Substitutions in a nanobody designed against a stress-response A/B barrel protein

The target is a eukaryotic stress-response A/B barrel domain-containing protein.

Target sequence: MAIRHVVMFQFVETATATQRQAVRDGLRALKARIPEIKAIQCNHDAGLQPTGNFDFCATVDFESINDYKVYQTHADHQQLIAEAIKPILKARAAVQFELE

Starting nanobody, numbered sequentially along the chain: QVKLQESGGGLVQPGGSLRLSCASSVPEEYVLDMGWYRQAPGKQRELVAGIFMFRLGLYADSVKGRFTISRDDAKNTVFLQMNSLTTEDTAVYYCNAMVGEGPIWPGYWGQGTQVTVSS

Folding the sequences together gives this model.
């Protein structure tokens, strides 16, 4: 059962460009460290709406629910969350859905 | 409105211990994770320790073996036990929580509690 995990972040206004970029770089680096990640794409909002959008989105694909659970609890993933994301995170939203 | 209240900071000599606490105004089942961060003068806020609802704590390398994060669900409170303190541990300590009563999970910060380690 293939799964797509989608997560969006709103960052605090005091987050620097360097801090925001570290989130993108850190998430992309997880691909090499967590073999259960089949695909990952993430970037900052493109600025196409004047207000109301989240600042960042990541999509992460897994071949199974079990692979998603391994990712969810993986030490490198949790370290990235605690060290790079949470310090600048205002809000988070997520959904996981089955890929056809 | 969610509020996080830190307490337990103070002045302590090197080698001493302190226990920080963070009380949450929401039921524990809505608090998805909690963490302790610290900020020394002139530095960025950095992770100290984090706890997820279903996992043991995560620690910064500089505090491993000396600090322990724990949770008391009955009191909606998270603790940070700090042992073998050094002057490098001097900072304002902040509690952080992610709260999930709905599909959007806002993060909250406490006002901070000062820890000063000096002889």
């Amino acid at each position: 059962m293939a799964i797509r995990h989608v997560v969006m972040f709103q960052f605090v206004e005091t987050a620097t460009a360097t801090q925001r970029q570290a989130v993108r770089d850190g998430l992309r680096a997880l691909k090499a460290r967590i073999p259960e990640i089949k695909a990952i794409q993430c970037n900052h909002d493109a600025g196409l709406q004047p207000t109301g959008n989240f600042d960042f989105c990541a999509t992460v694909d897994f071949e199974s629910i079990n692979d998603y659970k391994v990712y969810q609890t993986h030490a490198d993933h949790q370290q990235l969350i605690a060290e790079a994301i949470k310090p600048i995170l205002k809000a988070r939203a997520a959904v996981q859905f089955e890929l056809e | 409105q969610v509020k996080l209240q830190e307490s337990g900071g103070g002045l302590v000599q090197p080698g001493g211990s302190l226990r920080l606490s963070c009380a949450s105004s929401v039921p524990e089942e809505y608090v998805l994770d909690m963490g302790w961060y610290r900020q020394a003068p002139g530095k960025q806020r950095e992770l100290v320790a984090g706890i997820f609802m279903f996992r043991l704590g995560l620690y910064a390398d500089s505090v491993k073996g000396r600090f322990t994060i724990s949770r008391d669900d009955a009191k909606n409170t998270v603790f940070l036990q700090m042992n073998s303190l050094t002057t490098e541990d001097t900072a304002v300590y902040y509690c952080n929580a992610m709260v999930g009563e709905g599909p959007i999970w806002p993060g909250y910060w406490g006002q901070g509690t000062q820890v000063t380690v000096s002889s």

All structures and outcomes here are a model's predictions, and none is a laboratory measurement.

Trial 1 combines D33H, R55Q and W105Y. The binder's Asp33, in CDR1, forms a salt bridge with target Lys86, and Arg55, in CDR2, has no stable contact. Trp105, in CDR3, lies against target Arg92 and pairs with its backbone. Computed scoring places the variant far below the parent sequence, which is kept. No reliable binding pose emerges. Loss of the charge facing Lys86 is a plausible cause, but the three effects cannot be separated.

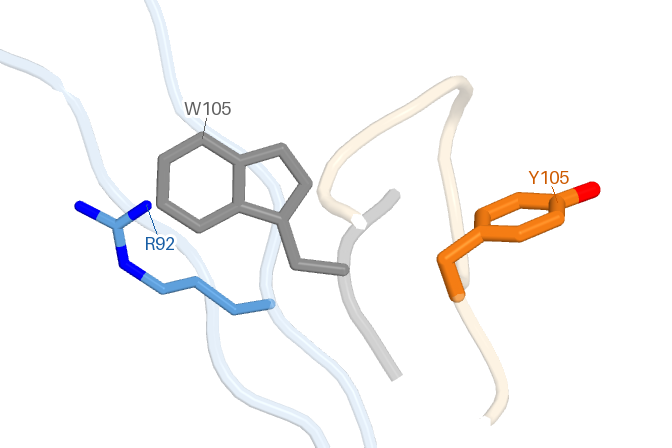
W105Y beside target Arg92, with the old side chain in gray, the new one in orange and the target in blue. These views use one predicted model apiece and draw its polar contacts as dashes; the text counts only contacts that most of the models share.

Trial 2 makes N96Q in CDR3, where the asparagine only grazes target Lys86. With N96Q, the binder is expected to bind much as before, and Asn96 stays. The longer glutamine rests against the lysine, but this neutral contact apparently adds little.

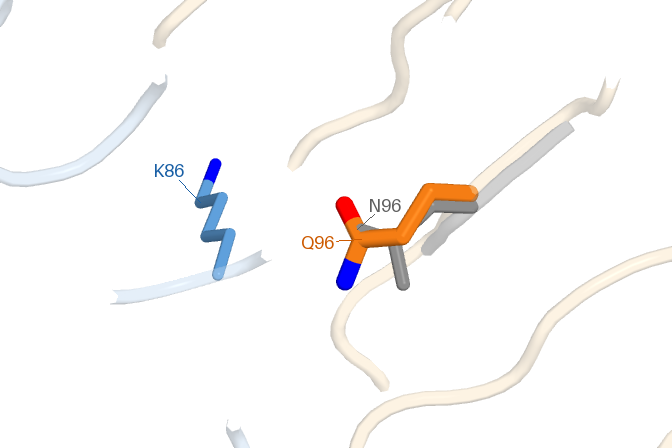
N96Q beside target Lys86.

Trial 3 makes L58V in CDR2, where the leucine brushes the target's helical residues Gln78, Gln79 and Ala82. For L58V, predicted binding is higher, and the variant becomes the parent sequence. Valine packs against both glutamines, while binder Phe52 gains contact with target Ile81 and the backbone of binder Tyr59 hydrogen-bonds to Gln79. The shorter side chain probably lets CDR2 settle closer to the helix.

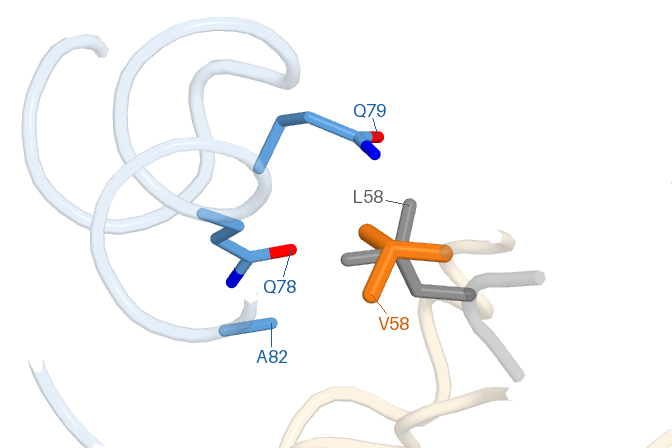
L58V with target Gln78, Gln79 and Ala82.

Trial 4 makes W105D, replacing the ring that lies against Arg92 on a target strand. The W105D variant is predicted to bind about as well and is not adopted. Aspartate keeps the packing and backbone hydrogen bond and adds a salt bridge to Arg92, while binder Met98 gains contact with target Lys86. The charge pair may simply compensate for the lost aromatic surface.

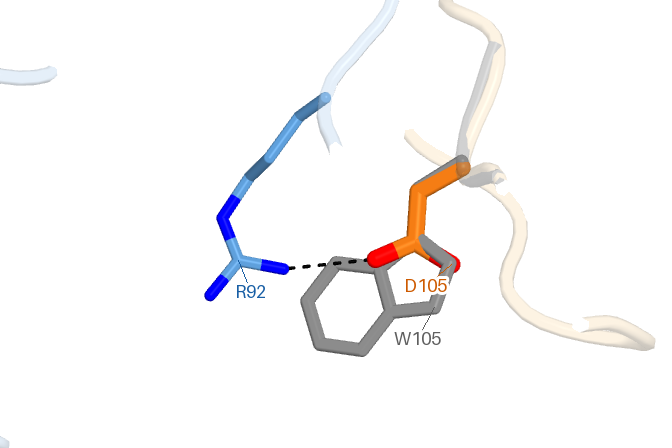
W105D beside target Arg92.

Trial 5 makes D33G, removing a side chain that packs against target Lys86 and pairs with its charge. The prediction for D33G is that binding is sharply down, so Asp33 stays. The model finds no dependable pose. This single substitution suggests that the acid anchors the interface, although glycine may also loosen CDR1.

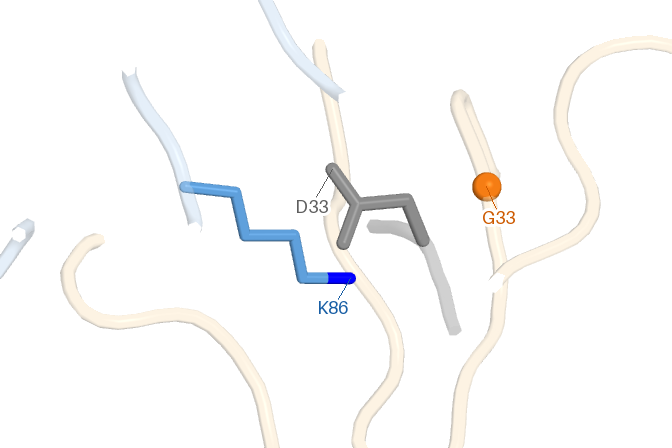
D33G beside target Lys86.

Trial 6 makes G107S in CDR3, where the glycine shares a backbone hydrogen bond with target Lys90. Computed scoring places G107S above the parent sequence, and it is carried forward. Serine keeps that bond, packs against Lys90 and adds a hydrogen bond to the backbone of target Leu89. Binder Phe52 also reaches target Ala82. A small hydroxyl side chain seems to secure the strand edge without crowding it.

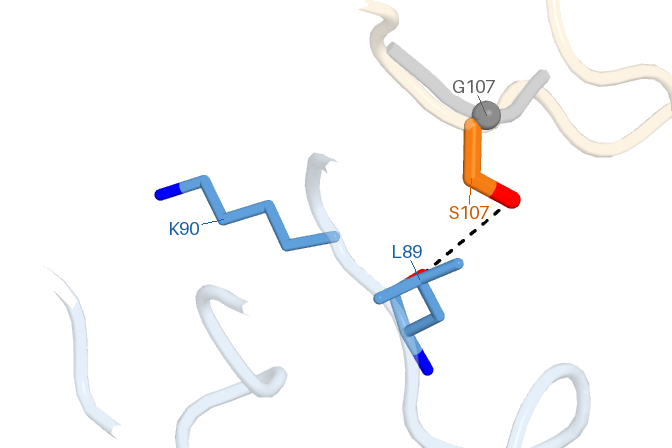
G107S with target Leu89 and Lys90.

Trial 7 pairs D33N with S107R. Asp33 holds the salt bridge to target Lys86, and Ser107 bonds to the target backbone at Leu89 and Lys90. With this pair, the binder is expected to bind far less avidly, and both are discarded. No credible pose is found. Asparagine lacks the charge of aspartate, and arginine brings bulk and positive charge near two target lysines, so either could be responsible.

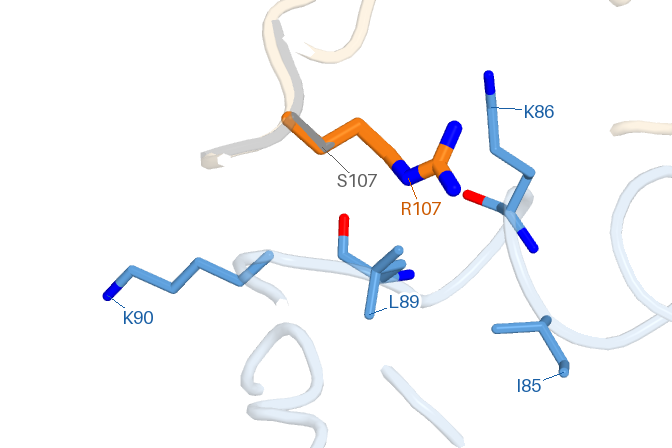
S107R laid onto the earlier design's pose, with target Ile85, Lys86, Leu89 and Lys90.

Trial 8 makes S107D at the same serine that bonds to target Leu89 and Lys90. For S107D, predicted binding is much lower, and Ser107 remains. Aspartate forms a salt bridge with target Lys86 and keeps the backbone bond to Lys90, but trades the Leu89 hydrogen bond for packing. The binder's framework residues Tyr37 and Trp109 lose their packing on target Ala82 and Pro87, respectively. The new charge pair appears to come at the cost of the surrounding fit.

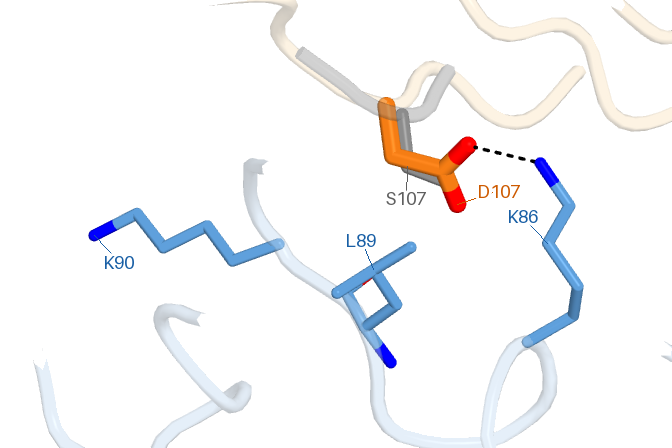
S107D with target Lys86, Leu89 and Lys90.

Trial 9 combines M34A, M98L and W105D. Met34, in CDR1, has no lasting target contact, Met98, in CDR3, packs against target Leu89 and Arg92, and Trp105 lies on Arg92. The variant is predicted to bind better and becomes the parent sequence. Ala34 grazes target Lys86, Leu98 packs only against Arg92, and Asp105 again forms its salt bridge, while binder Phe52 loses target Ala82. W105D alone was neutral in an earlier background, so the gain may depend on the other substitutions or on the combination.

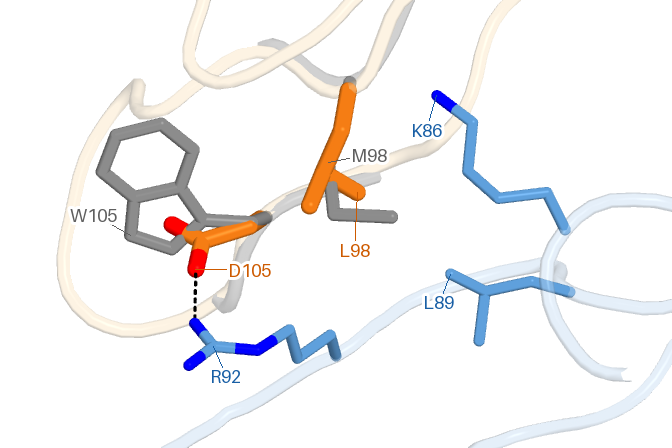
W105D and M98L with target Lys86, Leu89 and Arg92.

Trial 10 pairs P103R with P106V in CDR3. Pro103 lightly contacts target Arg92 and Ala93, and Pro106 does the same with Lys90 and Ala91. The model's call is that binding is up, and both are kept. Arg103 only skims Ala93, and Val106 only Lys90. Binder Tyr37 shifts its packing from target Ala82 to Lys86, and binder Leu98 leaves Arg92. These contacts do not explain the gain, though removing two prolines may let the loop adjust.

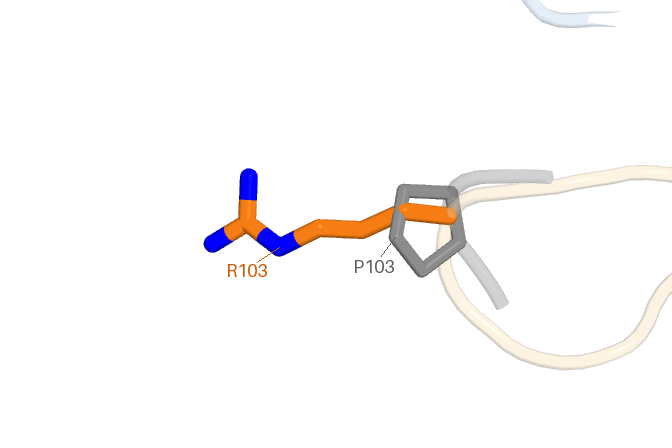
P103R, with no target residue close enough to be drawn.

Trial 11 makes V58T, where the valine packs against target Gln78 and Gln79. Computed scoring places V58T below the parent sequence, so Val58 stays. Threonine retains only Gln79, the backbone bond from binder Tyr59 to that residue disappears, and binder Tyr37 returns from target Lys86 to Ala82. Because threonine and valine are similar in shape, the site probably prefers a nonpolar group.

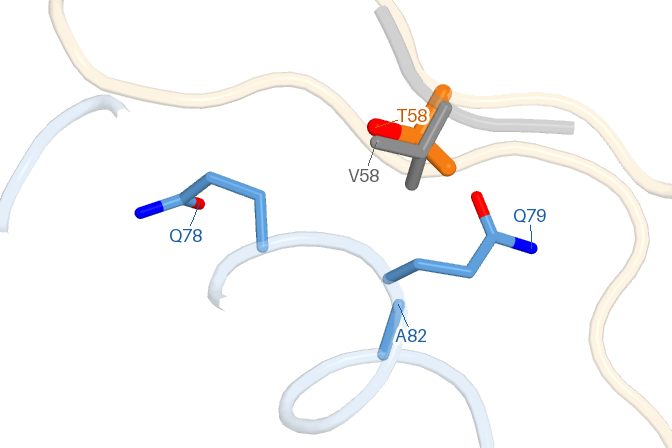
V58T with target Gln78, Gln79 and Ala82.

Trial 12 pairs F54R with L56I in CDR2. Phe54 rests on target Gln72 and Thr73, and Leu56 on Gln78. With this pair, the binder is expected to bind about as before, and the parent sequence stands. Arg54 makes no persistent contact, Ile56 packs against Thr73, and binder Phe52 regains target Ala82. Binder Tyr37 loses its packing on target Lys86, and binder Asn96 loses a hydrogen bond to it. The ring at position 54 seems dispensable in this setting, perhaps because its neighbors compensate.

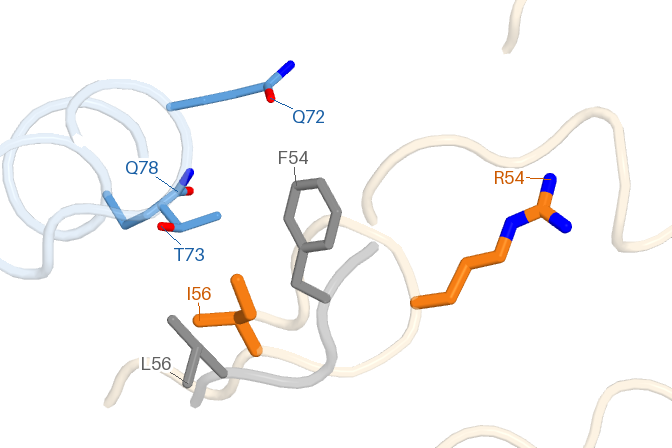
L56I and F54R with target Gln72, Thr73 and Gln78.

Trial 13 makes D33E, lengthening the acid that packs against and pairs with target Lys86. For D33E, predicted binding is higher, and the substitution is carried forward. Glutamate keeps both interactions and adds a salt bridge to target Arg92. Binder Phe52 and Met53 gain packing on target Ala82 and Gln72, respectively, while binder Tyr37 and Asn96 give up contacts with Lys86. The extra methylene likely lets one carboxylate serve both positive residues.

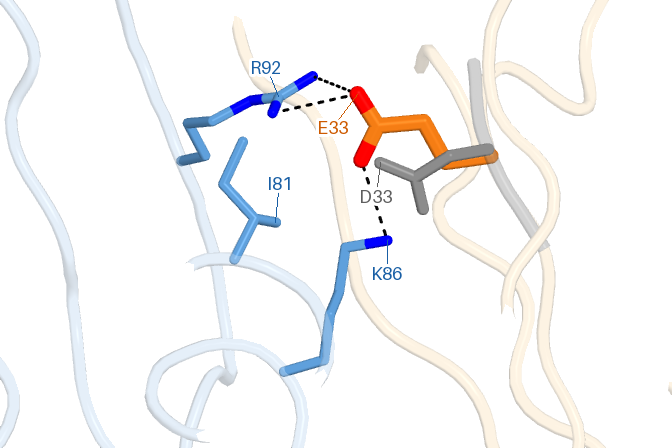
D33E with target Ile81, Lys86 and Arg92.

Trial 14 combines L32F, E33D and I104V. Leu32, in CDR1, and Ile104, in CDR3, sit at the fringe of target Arg92, with Ile104 also near Ala93. Glu33 bridges target Lys86 and Arg92. The variant is predicted to bind worse and is dropped. Phe32 and Val104 remain peripheral, while Asp33 keeps the Arg92 salt bridge but holds Lys86 only by a backbone hydrogen bond. Binder Phe52 and Met53 lose their recent gains, although binder Asn96 bonds to Lys86 and Leu98 packs against target Leu89. Shortening the acid is the likeliest cause, given trial 13, but it is not isolated here.

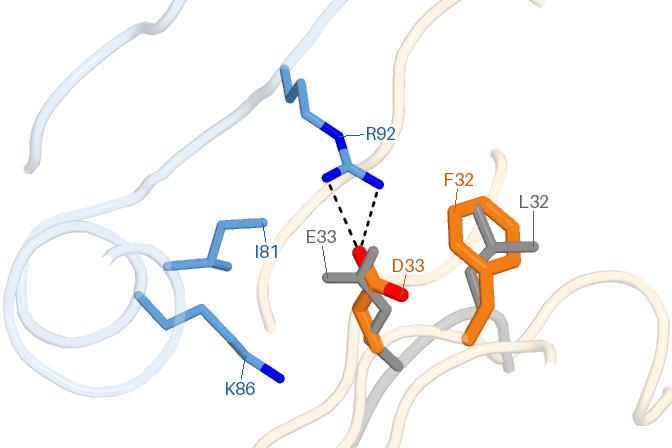
E33D and L32F with target Ile81, Lys86 and Arg92.

Trial 15 pairs L98N with D105N. Leu98 now packs against target Lys86, and Asp105 forms a salt bridge and a backbone bond with target Arg92. The prediction is that binding is steeply down, and neither is kept. Asn98 makes only glancing contacts, and Asn105 retains only the backbone bond. Binder Glu33 also loses its bridge to Arg92, while binder Phe54 gains target Gln72. Losing both charge pairs to Arg92 and the leucine's packing plausibly accounts for the drop.

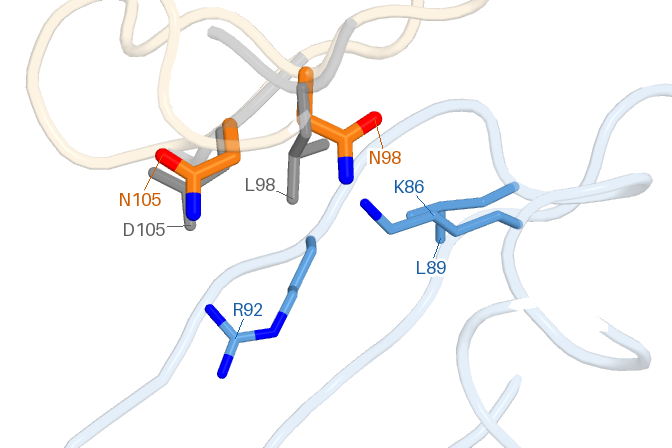
D105N and L98N with target Lys86, Leu89 and Arg92.

Trial 16 makes V58G, removing the side chain that rests on target Gln78. Computed scoring places V58G far below the parent sequence, which is retained. Glycine has no stable contact, binder Phe52 loses target Gln78 and Ile81, and binder Glu33 loses its bridge to target Arg92. Valine appears to support the placement of CDR2, with leucine too long and glycine too small.

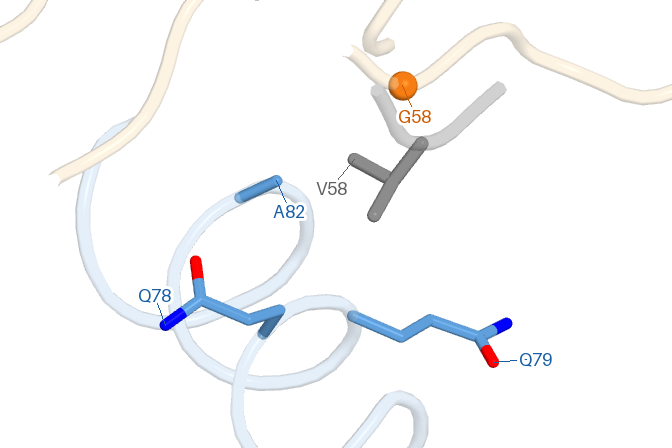
V58G with target Gln78, Gln79 and Ala82.

Trial 17 makes Y59Q in CDR2, where the tyrosine's backbone hydrogen-bonds to target Gln79. With Y59Q, the binder is expected to bind less avidly, so Tyr59 stays. Glutamine loses the bond and only brushes Gln79. Since the bond comes from the main chain, the ring may act indirectly by holding that segment in position.

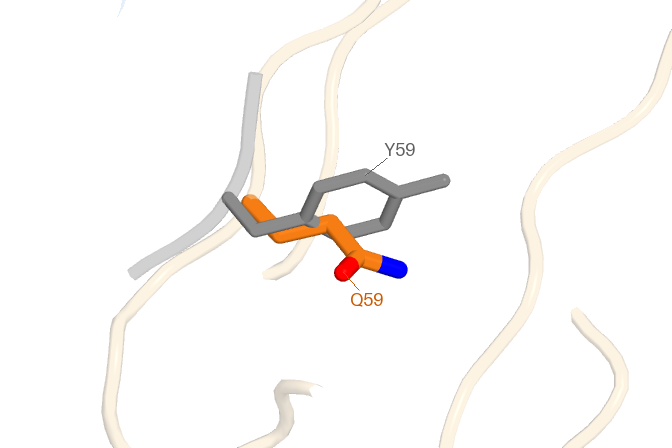
Y59Q, with no target residue near enough to be drawn.

Trial 18 combines L56Y, Y59R and D105F. Leu56 packs against target Thr73 and Gln78, Tyr59 bonds to Gln79, and Asp105 pairs with Arg92. For this combination, predicted binding is much lower, and the parent sequence is unchanged. Tyr56 and Arg59 make only faint contact, Phe105 keeps just the backbone bond, and binder Met53 loses target Gln72. Contacts weaken at both the helical surface and the strand, so no single substitution can be blamed.

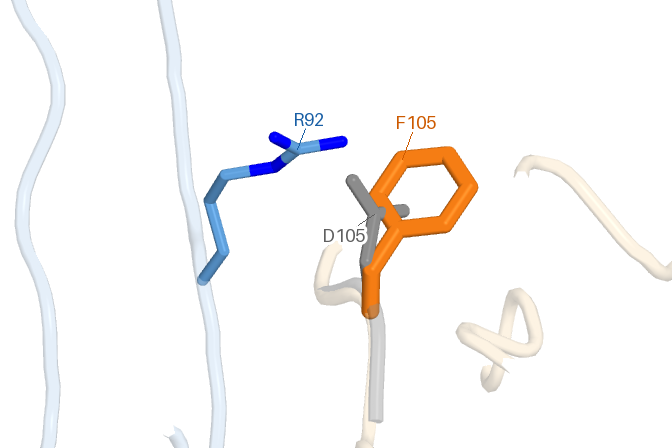
D105F beside target Arg92.

Trial 19 combines F52Y, D105K and V106I. Phe52, in CDR2, packs against target Gln78, Ile81 and Ala82, Asp105 pairs with Arg92, and Val106 skims Lys90 and Ala91. The variant is predicted to bind far worse and is discarded. Tyr52 exchanges Ile81 for target Lys86, and Ile106 stays peripheral. Lys105 keeps the backbone bond but replaces the salt bridge with a like charge beside Arg92. Repulsion is a reasonable explanation, though the added hydroxyl at position 52 may contribute.

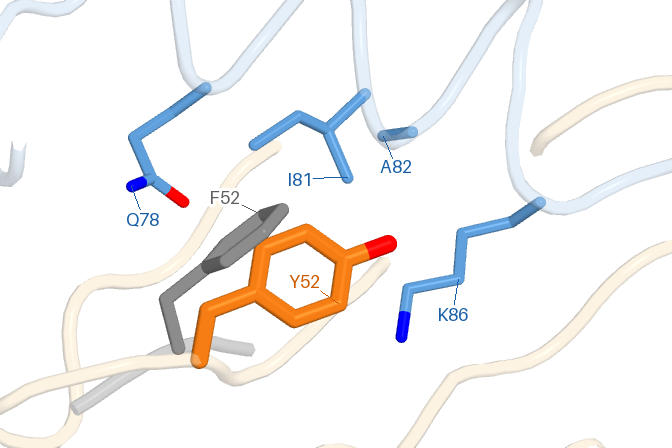
F52Y with target Gln78, Ile81, Ala82 and Lys86.

The best design overall is the parent sequence set in trial 13, carrying D33E, M34A, L58V, M98L, P103R, W105D, P106V and G107S. It has a confidently modelled interface and is predicted to bind far better than the starting nanobody.

Final sequence: QVKLQESGGGLVQPGGSLRLSCASSVPEEYVLEAGWYRQAPGKQRELVAGIFMFRLGVYADSVKGRFTISRDDAKNTVFLQMNSLTTEDTAVYYCNALVGEGRIDVSYWGQGTQVTVSS

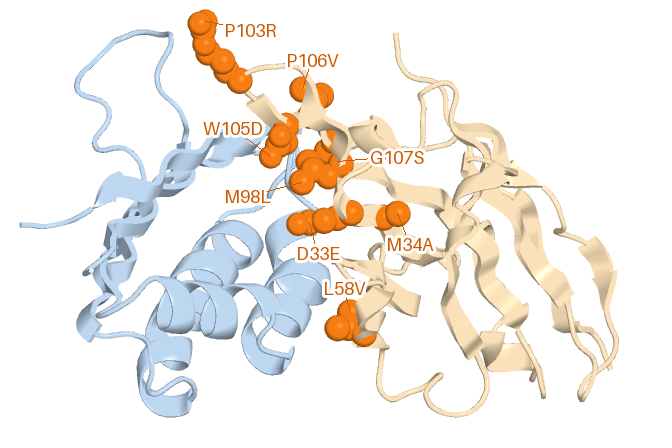
The final complex, with the target in pale blue, the binder in pale orange and the side chains that differ from the start as orange spheres.

The predictions favor a binder that meets target Lys86 and Arg92 with acidic side chains. Position 33 is best served by glutamate, which reaches both, and every variant lacking an acid there loses its pose. Aspartate suits position 105. It only matches tryptophan when tested alone, but the later combinations that remove it all fare much worse. Along the target strand, the model favors backbone pairing from positions 105 and 107, with serine at 107 rather than glycine or a charged residue.

On the target's helical surface from Gln78 to Ala82, the predictions favor compact, nonpolar valine at binder position 58 and tyrosine at 59, alongside the packing of Phe52 and Leu56. Binder framework residues Tyr37, Leu47 and Trp109 cover target Ala82, Glu83 and Pro87. The changes to avoid are neutralizing the acid at 33, making position 58 polar or stripping its side chain, and adding a salt bridge that displaces existing packing, as aspartate does at 107.